Student: The target is a RICIN domain-containing protein from Clostridiaceae, possibly just one domain of it: MSSSIDKVNQLLSGEWVIASKLDQNKVLDLNGGNVVLNDRNDSDTQKWTISYDTGSSIGRSFIIKNKSLGTSKSLADDNGYAKVPNNATSYYTAIYQRWYLYYQDDGSFIIANYVGDYLHPSVLDVSGSSTASGTNILSHAHSGNDNQRFYLVASN

The starting design is an 86-residue minibinder: MEEQLKLAEDAVREALKEHLNDPGAILQLSIKYKNPKGENKDYSFFLPVDSSLSIEAQVEKLRQALIDFLKKNKPKIIEAKAEKVQ

The two are predicted to dock like this:
Amino acid sequence: MSSSIDKVNQLLSGEWVIASKLDQNKVLDLNGGNVVLNDRNDSDTQKWTISYDTGSSIGRSFIIKNKSLGTSKSLADDNGYAKVPNNATSYYTAIYQRWYLYYQDDGSFIIANYVGDYLHPSVLDVSGSSTASGTNILSHAHSGNDNQRFYLVASN
Amino acid sequence: MEEQLKLAEDAVREALKEHLNDPGAILQLSIKYKNPKGENKDYSFFLPVDSSLSIEAQVEKLRQALIDFLKKNKPKIIEAKAEKVQ
Repeated sequence: MSSSIDKVNQLLSGEWVIASKLDQNKVLDLNGGNVVLNDRNDSDTQKWTISYDTGSSIGRSFIIKNKSLGTSKSLADDNGYAKVPNNATSYYTAIYQRWYLYYQDDGSFIIANYVGDYLHPSVLDVSGSSTASGTNILSHAHSGNDNQRFYLVASN
Repeated sequence: MEEQLKLAEDAVREALKEHLNDPGAILQLSIKYKNPKGENKDYSFFLPVDSSLSIEAQVEKLRQALIDFLKKNKPKIIEAKAEKVQ
């Protein structure tokens, strides 16, 4: 069986659509600086790139960027919401832009933001398990539920 | 509770033995269970390997979280396994 590390390493090249396990036609998109759920339309706002972060002392963390915004902005936990602010310039802001990608048996990922409690991370979360377009994406305490599981699909 | 706690902790012990010399590794303990309504559920704990501690000391760090999980969710555990995810 391929290790979860091998699966994560595949993500380091190319562009990725981040689809909710709740409804795979619903994907992470932008509404201004906010990350929301929307119908897949393959626009640049729905395409994400993943690279290694060099600042983590625990495991291997990743930086997640949106194709539409270039390289100056990165996915962040901003007070429990997923947003795409400017790249951090300090340790305290950098930790909110570090993500861990945990590959699961069902082929989905848990996308965790590690700050202070690695047993119980905050993870990307479809708010209220609603698949309505415009639903906010949160960075919310890990619950194990399907609204916190995402498929990373190679974009054409 | 004692048998389910042992099941989960043993999975972690085996993974820690395998990765004792792998600093910076993160283990995922995955628990597949049925809740009291009979629904299939998954939950995971994430444990960075700390080679400065004995295996039992590392398992002990997880024990209270497992007890809390068992009390809160009252699961019938189907499978517990641990593996390196980082």

Where do they meet?

Tutor: Every structure and binding effect we discuss is predicted by computation, with nothing measured. The site includes the target's strand residues Y100 to Q104 and I110, loops carrying R60, D105, Y118 to P121 and H142 to G144, and helical S4 and I5.

The binder presents three strands. On the first, I26 rests against the target's G59 and Y100, and Q28 hydrogen-bonds to Q104. On the second, Y43 lies against the target's H142 and S143, F46 against Y102 and P121, and P48 against I58 and Y118. The binder's K32 and K81, on the first and third, form salt bridges with the target's D105.

Student: What does the change I26L do, on the binder's first strand?

Tutor: It is computed to be favorable, so this mutant becomes the incumbent, the best design so far. Leucine keeps the contact with the target's Y100 and trades G59 for the rings of Y102 and Y118. The binder's Q28 also gains a hydrogen bond to the backbone of target Y103. Leucine branches farther from the backbone than isoleucine, which probably places its greasy tip better among the tyrosines.

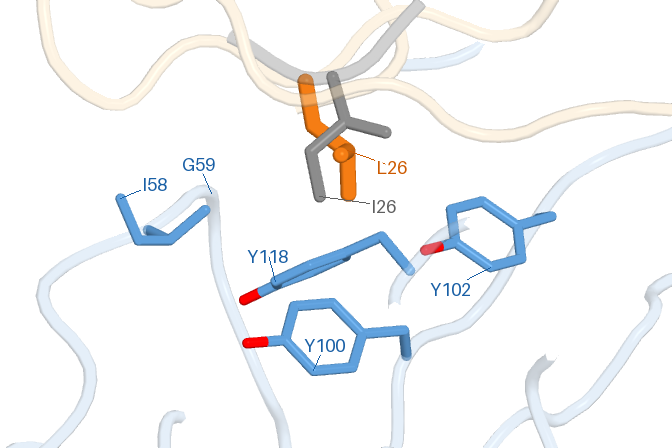
I26L near the target's Y100, Y102 and Y118, with the old side chain gray, the new one orange and target residues blue. Throughout, dashed lines are the polar contacts of just the one model drawn; the description keeps to bonds found in a majority of the models.

Student: With L26 carried forward, what about P48F on the second strand?

Tutor: The modelled interaction is about as strong as before, and the incumbent stays. Phenylalanine touches the same target residues as proline, I58 and Y118. The binder's F46 gains contact with target I110, but L26 loses Y118, and a backbone hydrogen bond between binder G24 and target G59 disappears. The gains and losses may cancel.

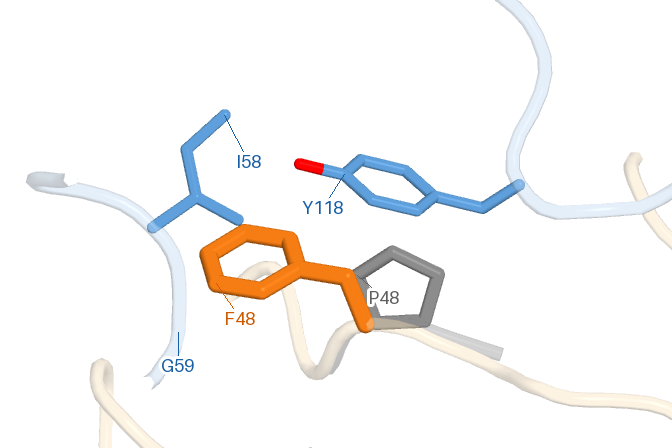
P48F beside the target's I58, G59 and Y118.

Student: And Y43Q, on the same strand?

Tutor: That is computed to be highly unfavorable. In the incumbent, the tyrosine lies along the target's H142, S143 and G144 and hydrogen-bonds to H142. With glutamine, no reliable binding arrangement emerges, so there are no new contacts to read. Glutamine can form hydrogen bonds, but I suspect it cannot replace a broad ring against this loop.

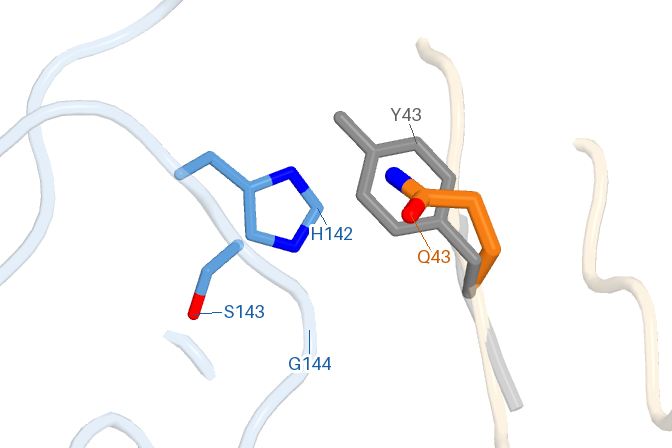
Y43Q overlaid on the earlier design's pose, with the target's H142, S143 and G144.

Student: How does Y43F compare with the incumbent?

Tutor: The modelled interaction hardly changes, so Y43 stays. Phenylalanine still covers the target's H142, S143 and G144, though it lacks the hydroxyl and loses the hydrogen bond to H142. That suggests the ring supplies most of this position's value.

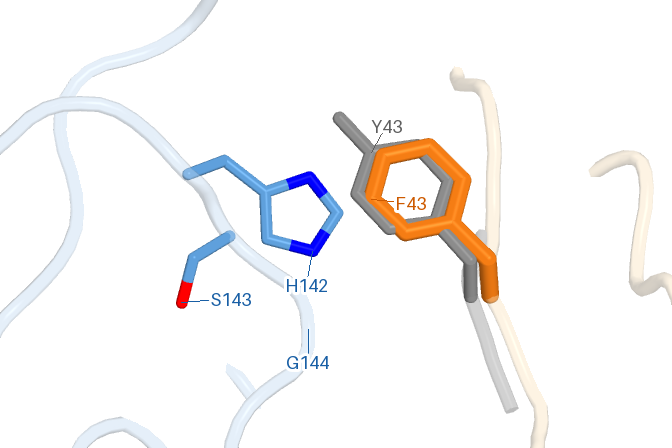
Y43F next to the target's H142, S143 and G144.

Student: What happens with E83Q on the third strand?

Tutor: The modelled interaction gets weaker. The glutamate only grazes the target's S4, and glutamine finds no lasting partner. Elsewhere, the binder's Q28 loses its bond to the backbone of target Y103. E83 starts out near the target's D105, so removing a like charge might seem helpful, and the local contacts do not explain the loss.

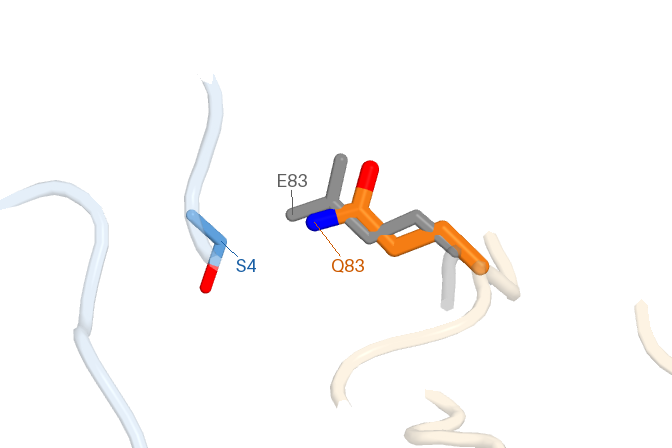
E83Q with the target's S4.

Student: What about F46Q, back on the second strand?

Tutor: The modelled interaction gets much weaker. The phenylalanine nestles against the target's Y102, P121 and H142, whereas the glutamine mutant cannot be placed with confidence. Those target side chains are all rings, and a flexible polar amide is probably a poor substitute for an aromatic face among them.

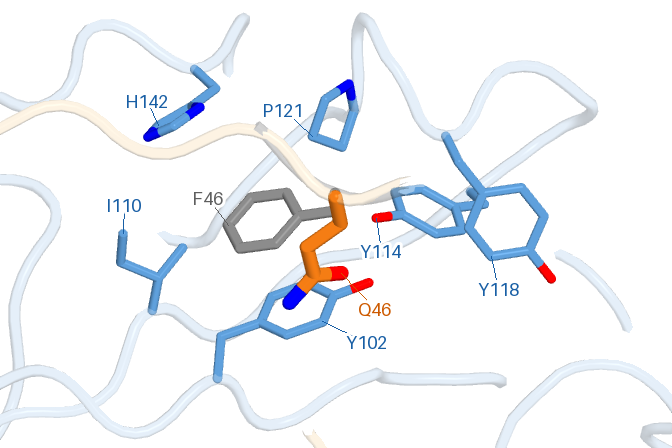
F46Q superimposed on the earlier design's pose, among target residues including Y102, P121 and H142.

Student: How does L26V fare?

Tutor: It is computed to be unfavorable. Where leucine meets the target's Y100, Y102 and Y118, valine only brushes G59 and Y102. The binder's Q28 also loses its bond to the Y103 backbone. Valine is shorter and, like the original isoleucine, branches right beside the backbone, so being hydrophobic seems insufficient without the right reach.

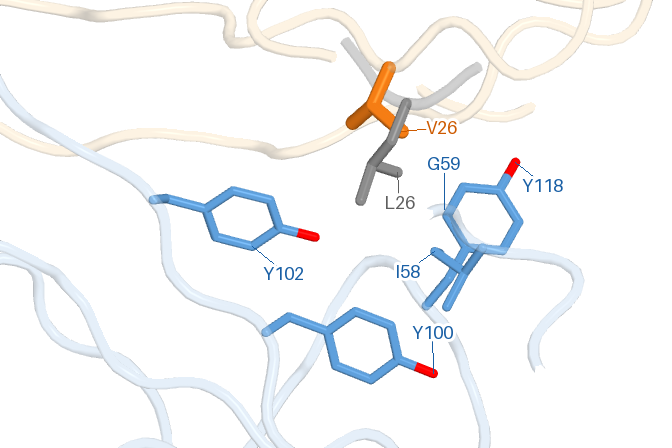
L26V with the target's G59, Y100, Y102 and Y118.

Student: What is the prediction for Y43M?

Tutor: The change is computed to be strongly unfavorable. The tyrosine's fit against the target's H142 to G144 gives way to a complex too uncertain to interpret. Methionine is sizeable and hydrophobic, but it is a flexible chain, so the loop appears to prefer a flat, rigid partner.

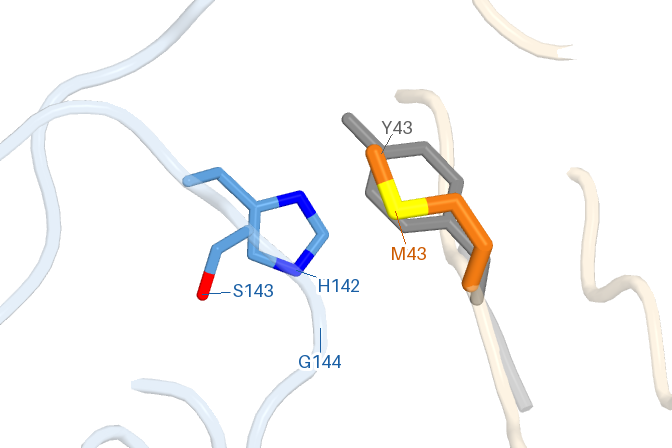
Y43M alongside the target's H142, S143 and G144.

Student: And P48E?

Tutor: It is computed to be roughly neutral, and the incumbent keeps its proline. Glutamate holds on to the target's Y118 but lets go of I58, while the binder's F46 picks up target I110. Accepting a charge suggests that this position is partly exposed to water.

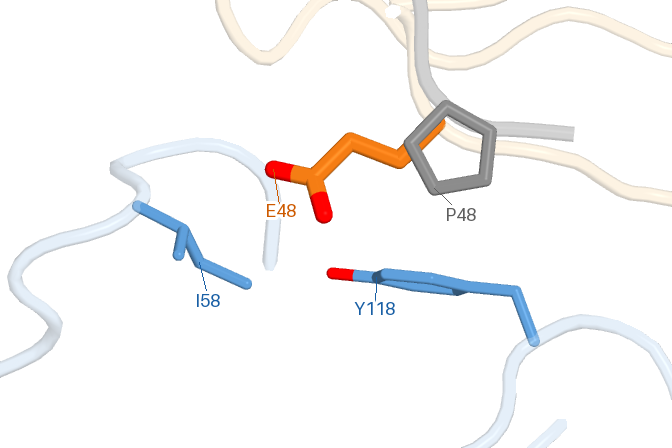
P48E near the target's I58 and Y118.

Student: Where does Y43V leave the design?

Tutor: With a far weaker modelled interaction. The tyrosine spans the target's H142, S143 and G144, while the valine mutant has no trustworthy placement. Valine generally suits strands, but it is probably too small to cover that loop. Like glutamine and methionine, it lacks the ring that tyrosine and phenylalanine share.

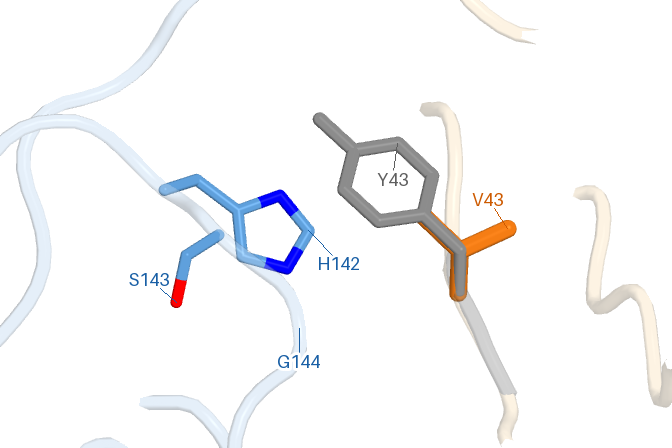
Y43V laid onto the earlier design's pose, with the target's H142, S143 and G144.

Student: What does F46W do?

Tutor: The modelled interaction gets stronger, and this mutant, carrying L26 and W46, is the new incumbent. Tryptophan retains the target's Y102, P121 and H142 and also reaches I110. Its larger ring system plausibly fills this patch more completely. That seems to outweigh some losses: the binder's L26 leaves target Y100, G24 loses its backbone bond to G59, and D42 loses a salt bridge to R149.

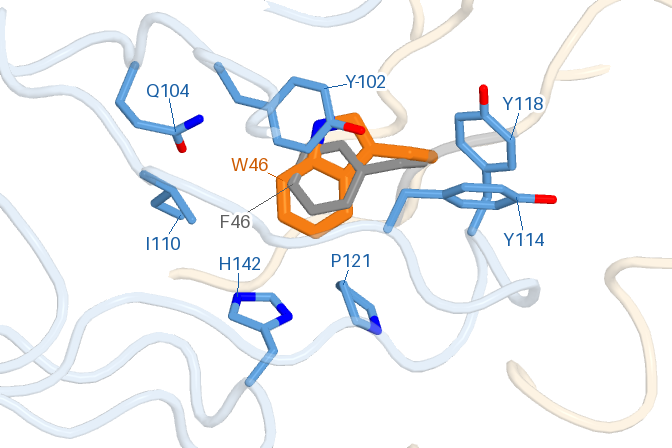
F46W among target residues including Y102, I110, P121 and H142.

Student: Starting from that incumbent, what about Q28N on the first strand?

Tutor: It is computed to be unfavorable. Glutamine hydrogen-bonds to the target's Q104 and the backbone of Y103, but asparagine makes no consistent contact. The binder shifts, losing the bond from its S44 to Q104 and the salt bridge from its K81 to D105. Asparagine has the same amide on a chain one carbon shorter, so it probably falls short of those partners.

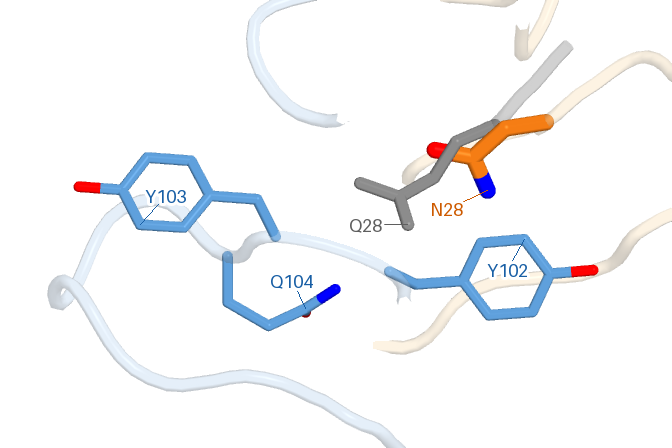
Q28N with the target's Y102, Y103 and Q104.

Student: And S44N, on the second strand?

Tutor: The modelled interaction stays about level, so S44 remains. Asparagine preserves serine's hydrogen bond to the target's Q104 and adds one to R149. Meanwhile, the binder's Y43 loses its hydrogen bond to H142, and K81 its salt bridge to D105. A new bond need not help when others are given up.

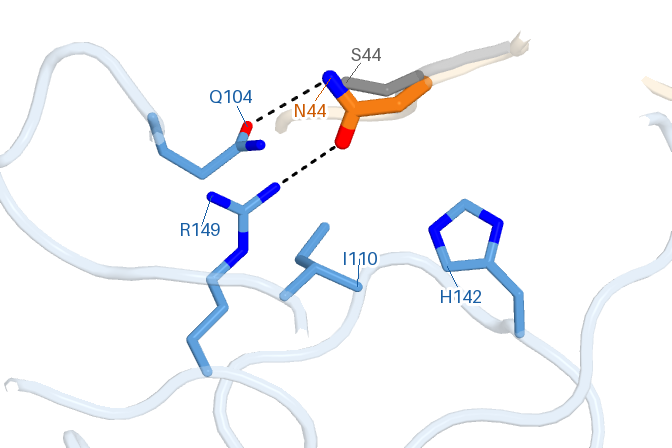
S44N beside the target's Q104, H142 and R149.

Student: How does Q28I turn out?

Tutor: The modelled interaction becomes much weaker. Isoleucine leans on the target's Y102, but its side chain cannot make glutamine's hydrogen bonds to Y103 and Q104. The binder moves, and its L26 slips from Y102 and Y118 toward I58 and Y100. Taken with asparagine, this suggests that a polar group at glutamine's length helps hold the binder in position.

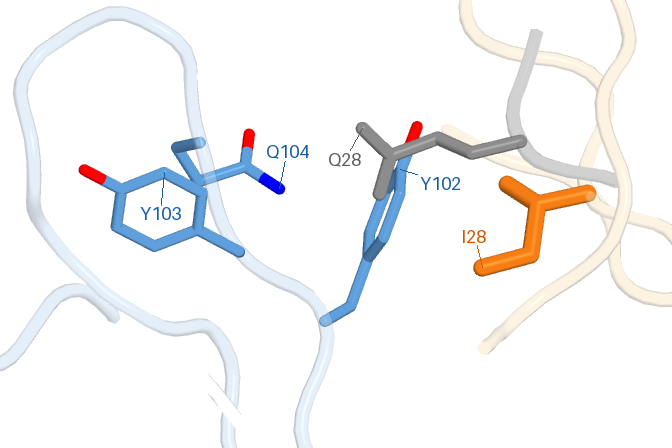
Q28I next to the target's Y102, Y103 and Q104.

Student: What about A25Q, in the loop before the first strand?

Tutor: That change is computed to be very unfavorable. The alanine hydrogen-bonds through its backbone to the target's R60, and with glutamine the docking becomes uncertain. Glutamine has the same backbone groups, so this contact alone does not explain the result. The longer side chain may crowd the loop or disturb the binder's fold.

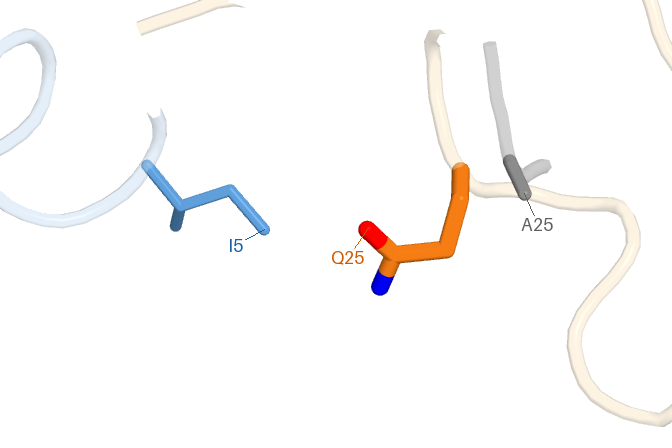
A25Q overlaid on the earlier design's pose, with the target's I5.

Student: What does P48F do now that W46 is present?

Tutor: This time the modelled interaction gets far weaker, and the incumbent stands. Proline rests on the target's Y118, while the phenylalanine mutant yields no dependable complex. The same change is about neutral alongside F46, so perhaps the nearby tryptophan leaves less freedom to accommodate another large ring. Tolerance in one design need not carry over to another.

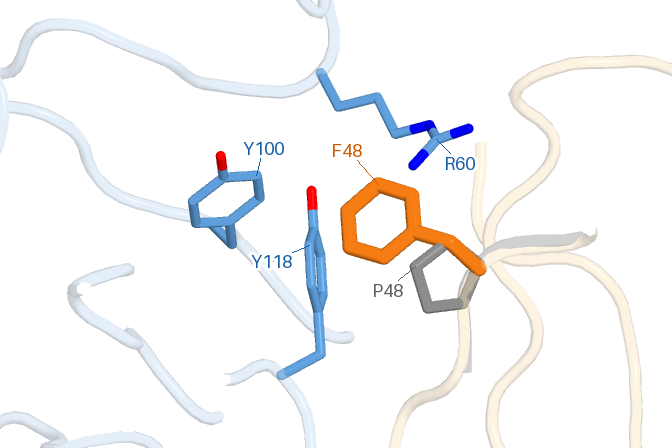
P48F superimposed on the earlier design's pose, with the target's R60, Y100 and Y118.

Student: Which design is best overall?

Tutor: The incumbent with I26L and F46W, whose interface is confidently predicted and whose modelled interaction is much stronger than the starting design's: MEEQLKLAEDAVREALKEHLNDPGALLQLSIKYKNPKGENKDYSFWLPVDSSLSIEAQVEKLRQALIDFLKKNKPKIIEAKAEKVQ

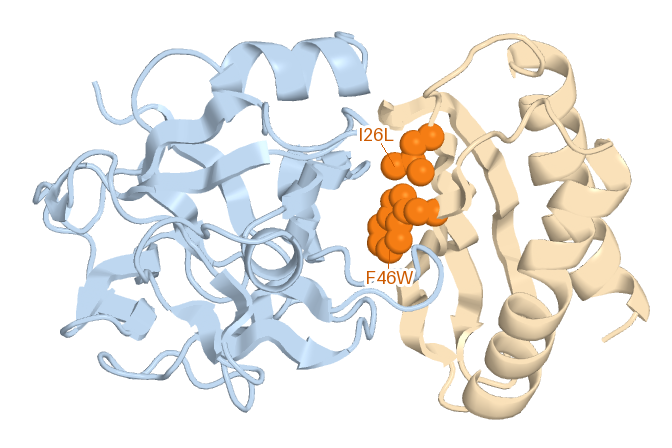
The whole final complex, with the target pale blue, the binder pale orange and the side chains that differ from the start as orange spheres.

Student: So what does this target want from a binder?

Tutor: The predictions favor aromatic rings on the binder's second strand: tyrosine or phenylalanine at 43 against the target's H142 to G144, and tryptophan at 46 against Y102, I110, P121 and H142. On the first strand, they favor leucine at 26 to reach the target's Y102 and Y118, and glutamine at 28 to bond with Q104 and the Y103 backbone. Position 44 accepts serine or asparagine. The binder's K32 and K81 pair with the target's D105, though no mutant tests their contribution.

The predictions argue against removing the ring at 43 or 46, using valine at 26, and shortening 28 or making it hydrophobic. They also prefer A25 and E83 to glutamine, for less clear reasons, and disfavor phenylalanine at 48 once W46 is in place.